Antibody Fv design against Fe2+ transport system protein A

The binder covers a surface made of two helical stretches, parts of the neighbouring strands and the loops between them, where exposed hydrophobic side chains lie beside charged ones. This surface belongs to Fe2+ transport system protein A from Cyanophyceae. All structures and binding effects here are predictions, not measurements, and may be mistaken.

Target sequence: MNALSQVAIGQTQIVARLNTKEAIVRRKLMALGITPGSNLTVEQRFPSYIVKVGHTRAALDRELAASIFVQ

Starting Fv: VH: QVQLKQSGAELVRPGASVKLSCKASGYSFILHRINWLKKRPGQGLEWIARIYPSLGSIYYNENFKDKATLTAEKSSSNVYMQLSSLTSEDSAVYFCARIEYGYSDGKEFLEAVWGTGTTVTVSS VL: DIVMTQSQKFMSTSGGDRVSITCKTSQNIGYVLAWFQQKPGQSPKLLIYSASNRHTGVSDRFTGSGSGTEFIFTISYAQSEDLADYFCHQLYSESPTFGAGTKLELK

Predicted structure:
């Protein structure tokens, strides 16, 4: 289980866990399609995270990205 | 429409503390980072710290970690910065700001929303 | 911290001329640089981000260029409403820094 800061750029990962108990943060991630079992690809970490989930892309700041773990 | 309204000017004595407020409106407040910055005449803005209210994450500029303390009150959409042990060097205009990247229409873009600024004057 | 240097603190215009402001950085920041305009008593306004991208609604008279350690902000045809302070800002590091600003004044 790896943080998004540690994964290879461009490789598809499977979301393993959302490391936050805040319901509003979990709902924000869910609205972006980021839930356990989802495919996620980090395309950029800098100047923000750009992640691809399904056929959509989203920008995540570092704090929000830190709540996402993949396997 | 995102807005950041800051508290009014402060006149304080050396050695005192002051607590500045920044009230967000336009929603998504707790899902966005809020920065605090210091502006003195003839100098560039200095980044003090940022807070992500819903995650409770706070990051301080090392030069300000003994000067500034950030807190948030999520129910009222307020972020606070307390400045302690004030000296004349703390006299400045202080801004809160939301400066962040977004992604839309296949492009990354930057958004910036600045507070109205709070002038702090430390006088003997 | 990444030092942002704007060597000219003041610049003058008689109107209609081209004005250029340079921002130099103490290390390579790629293109992760923004330009802000600030008028007296007002909050800063974003003009340019990522070195050369104009923010929505910003006049095409404002352009930015450069990468790495040297960046240039240009007003192609200066007007009276452009009299303001202009400063660069880097978002490359976890500790964002700013230039000291260049004040554009009427000659």

Binder residues are marked HC (heavy chain) or LC (light chain), and unmarked residues are the target's. Numbering is sequential along each chain and follows no antibody scheme. At the start, HC CDR1 covers the helix bearing Ile24, Val25 and Lys28, while HC Arg33 and HC CDR2 face Asp61 and Glu63. HC CDR3 lies across Pro47, Ser48 and Ile50, and the LC reaches Phe46 and Arg62. Each mutant is built on the running best and compared with it.

The first mutant combines HC p.Leu31Trp in CDR1, where leucine rests against Ile24, Val25 and Lys28, with HC p.Tyr52Asn in CDR2, where tyrosine meets Asp61, Glu63 and Leu64. It ranks far worse than the start. Its placement on the target is too uncertain to read contacts from. Crowding by tryptophan or loss of the tyrosine ring could be responsible.

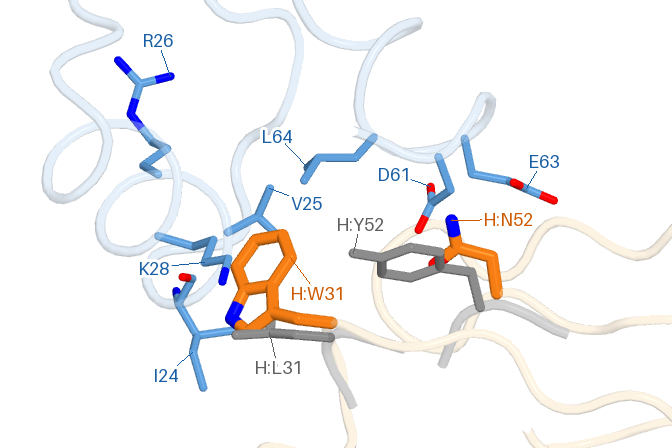
HC p.Leu31Trp and HC p.Tyr52Asn are overlaid on the earlier pose near Ile24, Lys28 and Glu63, with old side chains gray, new ones orange and target residues blue. Each close-up shows one of several predicted models, with close polar atoms joined by dashes; some don't hold up in repeat predictions, and the text doesn't count them.

HC p.Ile30Leu alters a CDR1 contact with Ile24, and HC p.Glu108Leu replaces a CDR3 glutamate that hydrogen-bonds to Gln44 and Ser48 and touches Pro47. The mutant ranks better, and both mutations enter the running best. HC Leu30 keeps Ile24, while HC Leu108 trades the hydrogen bonds for contact with Pro47, Ser48 and Ile50. HC Tyr52 loses Leu64. A nonpolar side chain plausibly suits this greasy patch better than a charge, though neither mutation is tested alone.

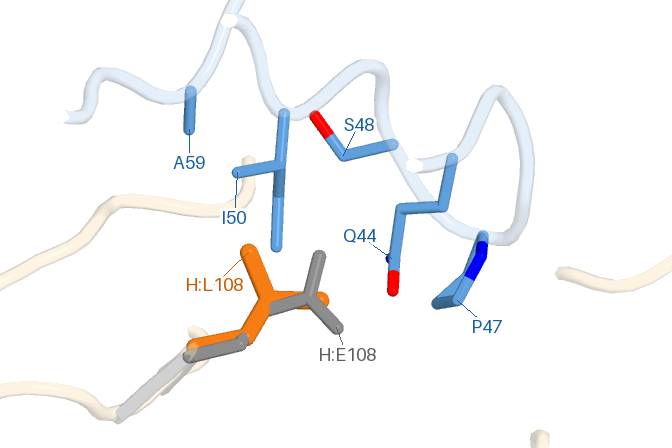
HC p.Glu108Leu is shown with Gln44, Pro47, Ser48 and Ile50.

Next, HC p.Leu55Ile changes a CDR2 residue lying against Val25 and Glu63, and LC p.Val32Leu changes a CDR1 residue against Phe46 and Pro47. The pair ranks much worse. HC Ile55 loses Val25, LC Leu32 loses Phe46, and HC CDR3 slips from Ser48 and Ala58. Both replacements are still hydrophobic, so shape is the likely problem.

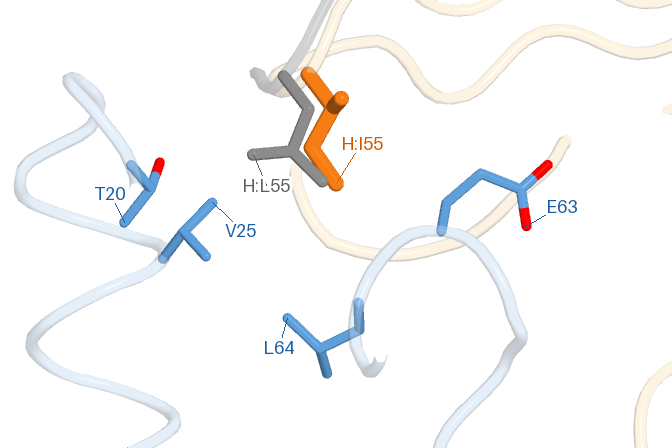
HC p.Leu55Ile is shown with Thr20, Val25, Glu63 and Leu64.

HC p.Leu31Phe puts a ring in place of the leucine at Ile24, Val25 and Lys28, while HC p.Tyr101Ala removes a CDR3 ring from Pro47 and Ser48. The result ranks far worse. HC Phe31 keeps the leucine's partners, but HC Ala101 only grazes the target and HC Tyr103 leaves Ala58 and Ala59. Lost CDR3 packing may outweigh a new salt bridge from HC Arg33 to Asp61, and the phenylalanine could also contribute to the drop.

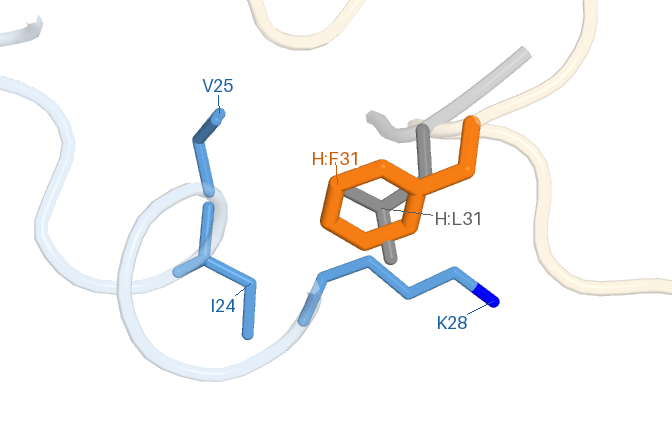
HC p.Leu31Phe is shown with Ile24, Val25 and Lys28.

HC p.Leu31Met changes only the leucine against Ile24, Val25 and Lys28. This mutant ranks worse by a wide margin. Methionine keeps those partners and adds Leu64, so the contacts do not explain the result. Leucine's compact, less flexible shape may simply fit better.

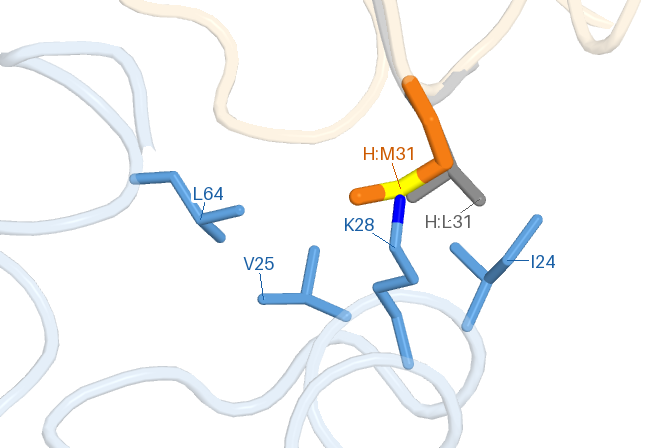
HC p.Leu31Met is shown with Ile24, Val25, Lys28 and Leu64.

HC p.Tyr59Pro replaces a CDR2 ring beside Glu63, and HC p.Tyr101Ile replaces the ring over Pro47 and Ser48. Together they rank far worse. HC Pro59 scarcely reaches Glu63. HC Ile101 keeps the tyrosine's partners, but HC Tyr103 loses Ala58, HC Leu108 loses Ser48 and LC Val32 loses Phe46. Proline may distort the backbone, and isoleucine may support its neighbours less well than a flat ring.

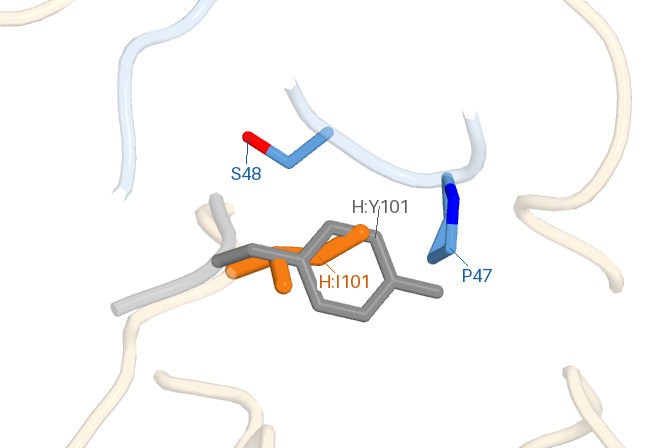
HC p.Tyr101Ile is shown with Pro47 and Ser48.

HC p.Ser57Asn enlarges a CDR2 residue that just brushes Glu63, and HC p.Leu108Phe enlarges the one against Pro47, Ser48 and Ile50. Again the mutant ranks much worse. HC Asn57 settles against Glu63, but HC Phe108 retains only Ile50, and HC Tyr101 loses Ser48. The rigid ring may be too bulky to sit where leucine does.

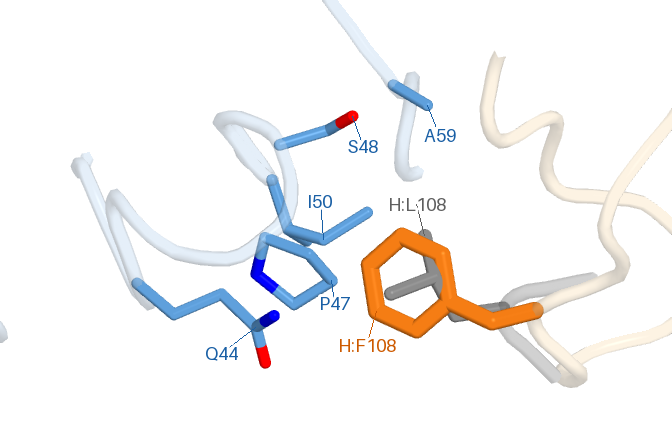
HC p.Leu108Phe is shown with Pro47, Ser48 and Ile50.

HC p.Leu30Tyr, at the contact with Ile24, comes with LC p.Ser93Gly, at a CDR3 position with no lasting target contact. This combination ranks far worse. HC Tyr30 still meets Ile24 and LC Gly93 makes no steady contact. HC Leu31 gains a backbone hydrogen bond to Lys28, while HC Tyr103 loses Ala59. These small shifts leave the size of the drop unexplained.

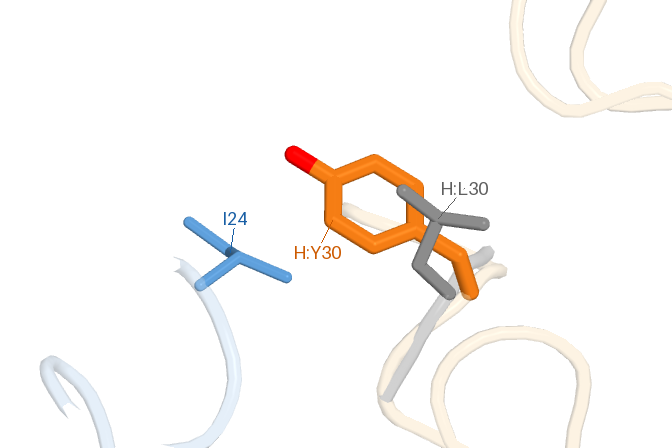
HC p.Leu30Tyr is shown with Ile24.

HC p.Ser54Gly removes a CDR2 side chain that only skims Glu22, Ile24 and Val25. It ranks better and is carried forward. HC Gly54 forms a backbone-to-backbone hydrogen bond with Glu22. HC Leu30 now reaches Glu22, HC Leu55 reaches Thr20, and HC Arg33 forms a salt bridge with Asp61. Glycine probably lets the loop approach more closely, a gain that appears to outweigh lost contacts with Phe46 and Ala58.

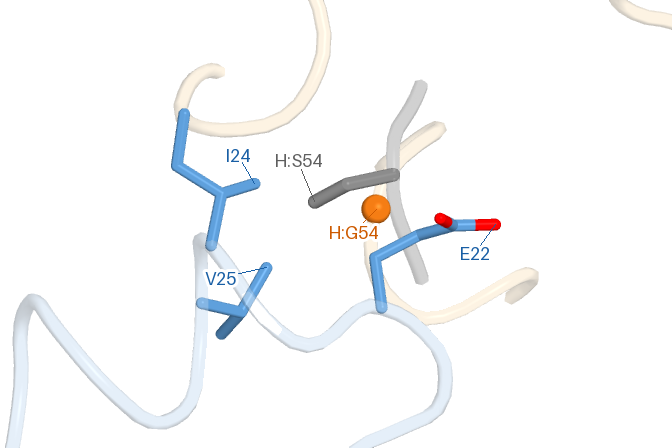
HC p.Ser54Gly is shown with Glu22, Ile24 and Val25.

HC p.Gly54Ser restores serine at the backbone bond to Glu22, and LC p.Glu94Val replaces a CDR3 glutamate salt-bridged to Arg62. The mutant ranks worse. The backbone bond and the contacts gained with it disappear, although the LC recovers Phe46. LC Val94 touches Arg62 but cannot pair with its charge. The reversion could account for the drop by itself, so the value of that salt bridge stays uncertain.

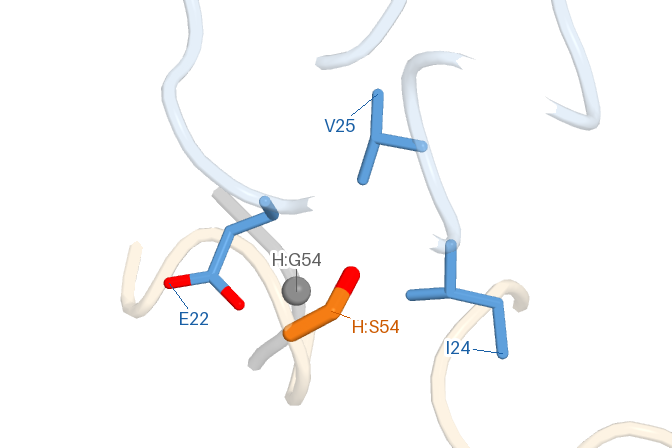
HC p.Gly54Ser is shown with Glu22, Ile24 and Val25.

HC p.Arg33Leu replaces the CDR1 arginine salt-bridged to Asp61 and Glu63, and HC p.Gly102Val adds bulk to a CDR3 position just within reach of Ala59. These mutations rank much worse. HC Leu33 still touches both acids but offers no countercharge, and HC Val102 adds little contact. The HC Gly54 bond to Glu22 also goes. Leaving the acids covered by a nonpolar side chain is a likely cost.

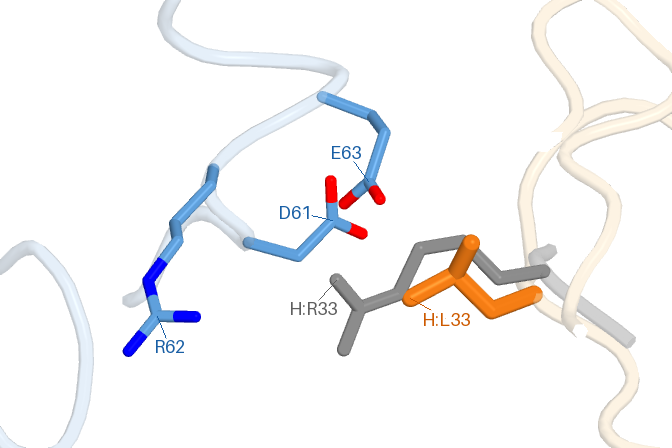
HC p.Arg33Leu is shown with Asp61, Arg62 and Glu63.

HC p.Gly54Glu introduces a charge at the backbone contact with Glu22, and LC p.Val32Lys introduces one where valine touches Pro47. The ranking is far worse. No reliable binding arrangement emerges. The glutamate may crowd and repel Glu22, and the lysine may be unwelcome on a nonpolar loop.

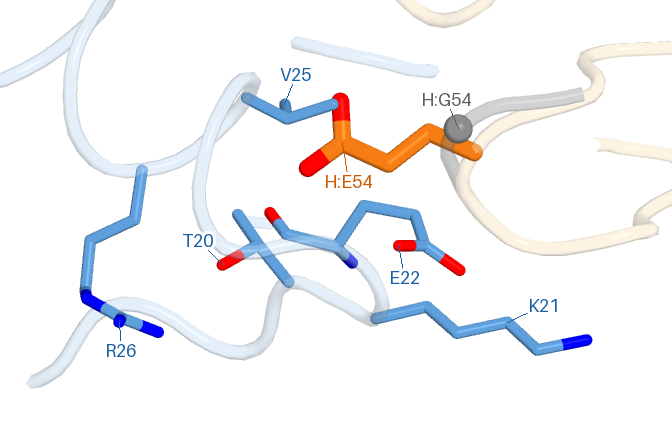
HC p.Gly54Glu is overlaid on the earlier pose beside Thr20, Lys21 and Glu22.

HC p.Tyr52Arg swaps the ring against Asp61 and Glu63 for a positive charge, and HC p.Leu108Gln makes the contact with Pro47, Ser48 and Ile50 polar. The mutant ranks far worse. HC Arg52 forms salt bridges with both acids, and HC Gln108 hydrogen-bonds to Gln44 and Ser48. However, CDR1 loosens: HC Leu30 leaves Glu22, HC Leu31 leaves Ile24, and HC Arg33 sits less closely against Glu63. The added polar bonds apparently cannot repay the lost packing.

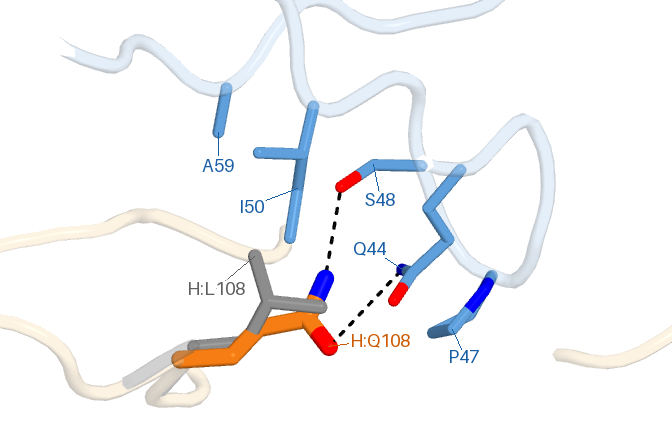
HC p.Leu108Gln is shown with Gln44, Pro47, Ser48 and Ile50.

HC p.Arg33His alone replaces the arginine paired with Asp61 and Glu63. On its own it ranks much worse. Histidine, shorter and mostly neutral, touches only Asp61 and forms no salt bridge. HC Glu100 now lies near the like charge of Asp61, and the HC Gly54 bond to Glu22 is lost. As with leucine here, the acids appear to need arginine's charge and reach.

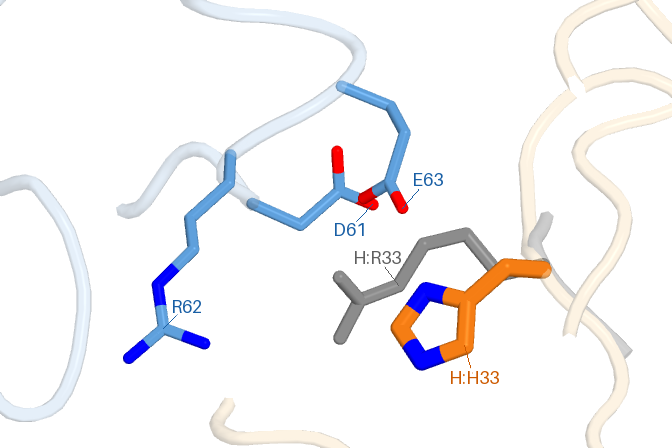
HC p.Arg33His is shown with Asp61, Arg62 and Glu63.

HC p.Tyr101Trp enlarges the ring over Pro47 and Ser48, and HC p.Gly102Lys adds a long, charged side chain where glycine grazes Ala59. This mutant ranks better, and both mutations are kept. HC Trp101 holds the same partners, HC Lys102 hardly contacts the target, and LC Val32 and LC Tyr92 regain Phe46, although HC Glu100 comes near Asp61. The broader ring may cover the loop more fully, but the lysine's share cannot be separated.

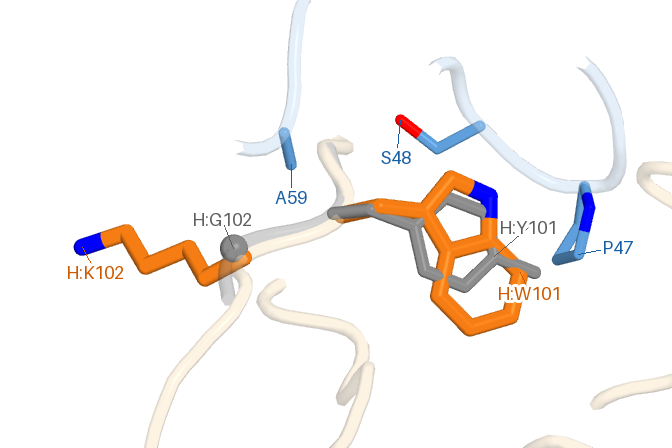
HC p.Tyr101Trp and HC p.Gly102Lys are shown with Pro47, Ser48 and Ala59.

That mutant is the overall best. It carries HC p.Ile30Leu, HC p.Ser54Gly, HC p.Tyr101Trp, HC p.Gly102Lys and HC p.Glu108Leu, and ranks far better than the start, with a confidently predicted interface.

Final Fv: VH: QVQLKQSGAELVRPGASVKLSCKASGYSFLLHRINWLKKRPGQGLEWIARIYPGLGSIYYNENFKDKATLTAEKSSSNVYMQLSSLTSEDSAVYFCARIEWKYSDGKLFLEAVWGTGTTVTVSS VL: DIVMTQSQKFMSTSGGDRVSITCKTSQNIGYVLAWFQQKPGQSPKLLIYSASNRHTGVSDRFTGSGSGTEFIFTISYAQSEDLADYFCHQLYSESPTFGAGTKLELK

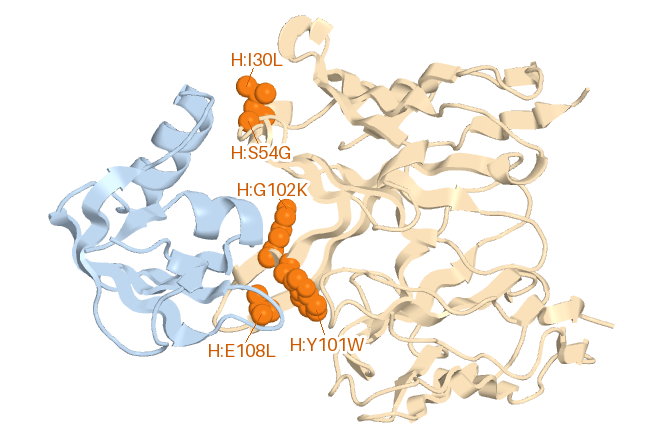
The final complex is shown with the target pale blue, the binder pale orange and side chains that differ from the start as orange spheres.

The predictions favor a binder with arginine at HC 33 facing Asp61 and Glu63, leucine at HC 31 against Ile24, Val25 and Lys28, and glycine at HC 54 so that the backbone can meet Glu22. Single mutations support each of these.

Paired mutations suggest that the patch around Pro47, Ser48 and Ile50 prefers a broad aromatic at HC 101 and leucine at HC 108, and that leucines suit HC 30 and HC 55. The best design also keeps HC Tyr52 and HC Tyr59 beside Glu63, HC Tyr103 over Ile50, Arg57 and Ala59, and LC Val32 and LC Tyr92 on Phe46. Salt bridges join HC Arg50 to Glu63, HC Lys74 to Glu22 and LC Glu94 to Arg62.

The predictions argue against removing the charge at HC 33, adding a side chain at HC 54, or replacing well-fitted leucines with longer, aromatic or polar residues. On this surface, extra contacts or polar bonds do not by themselves improve predicted binding.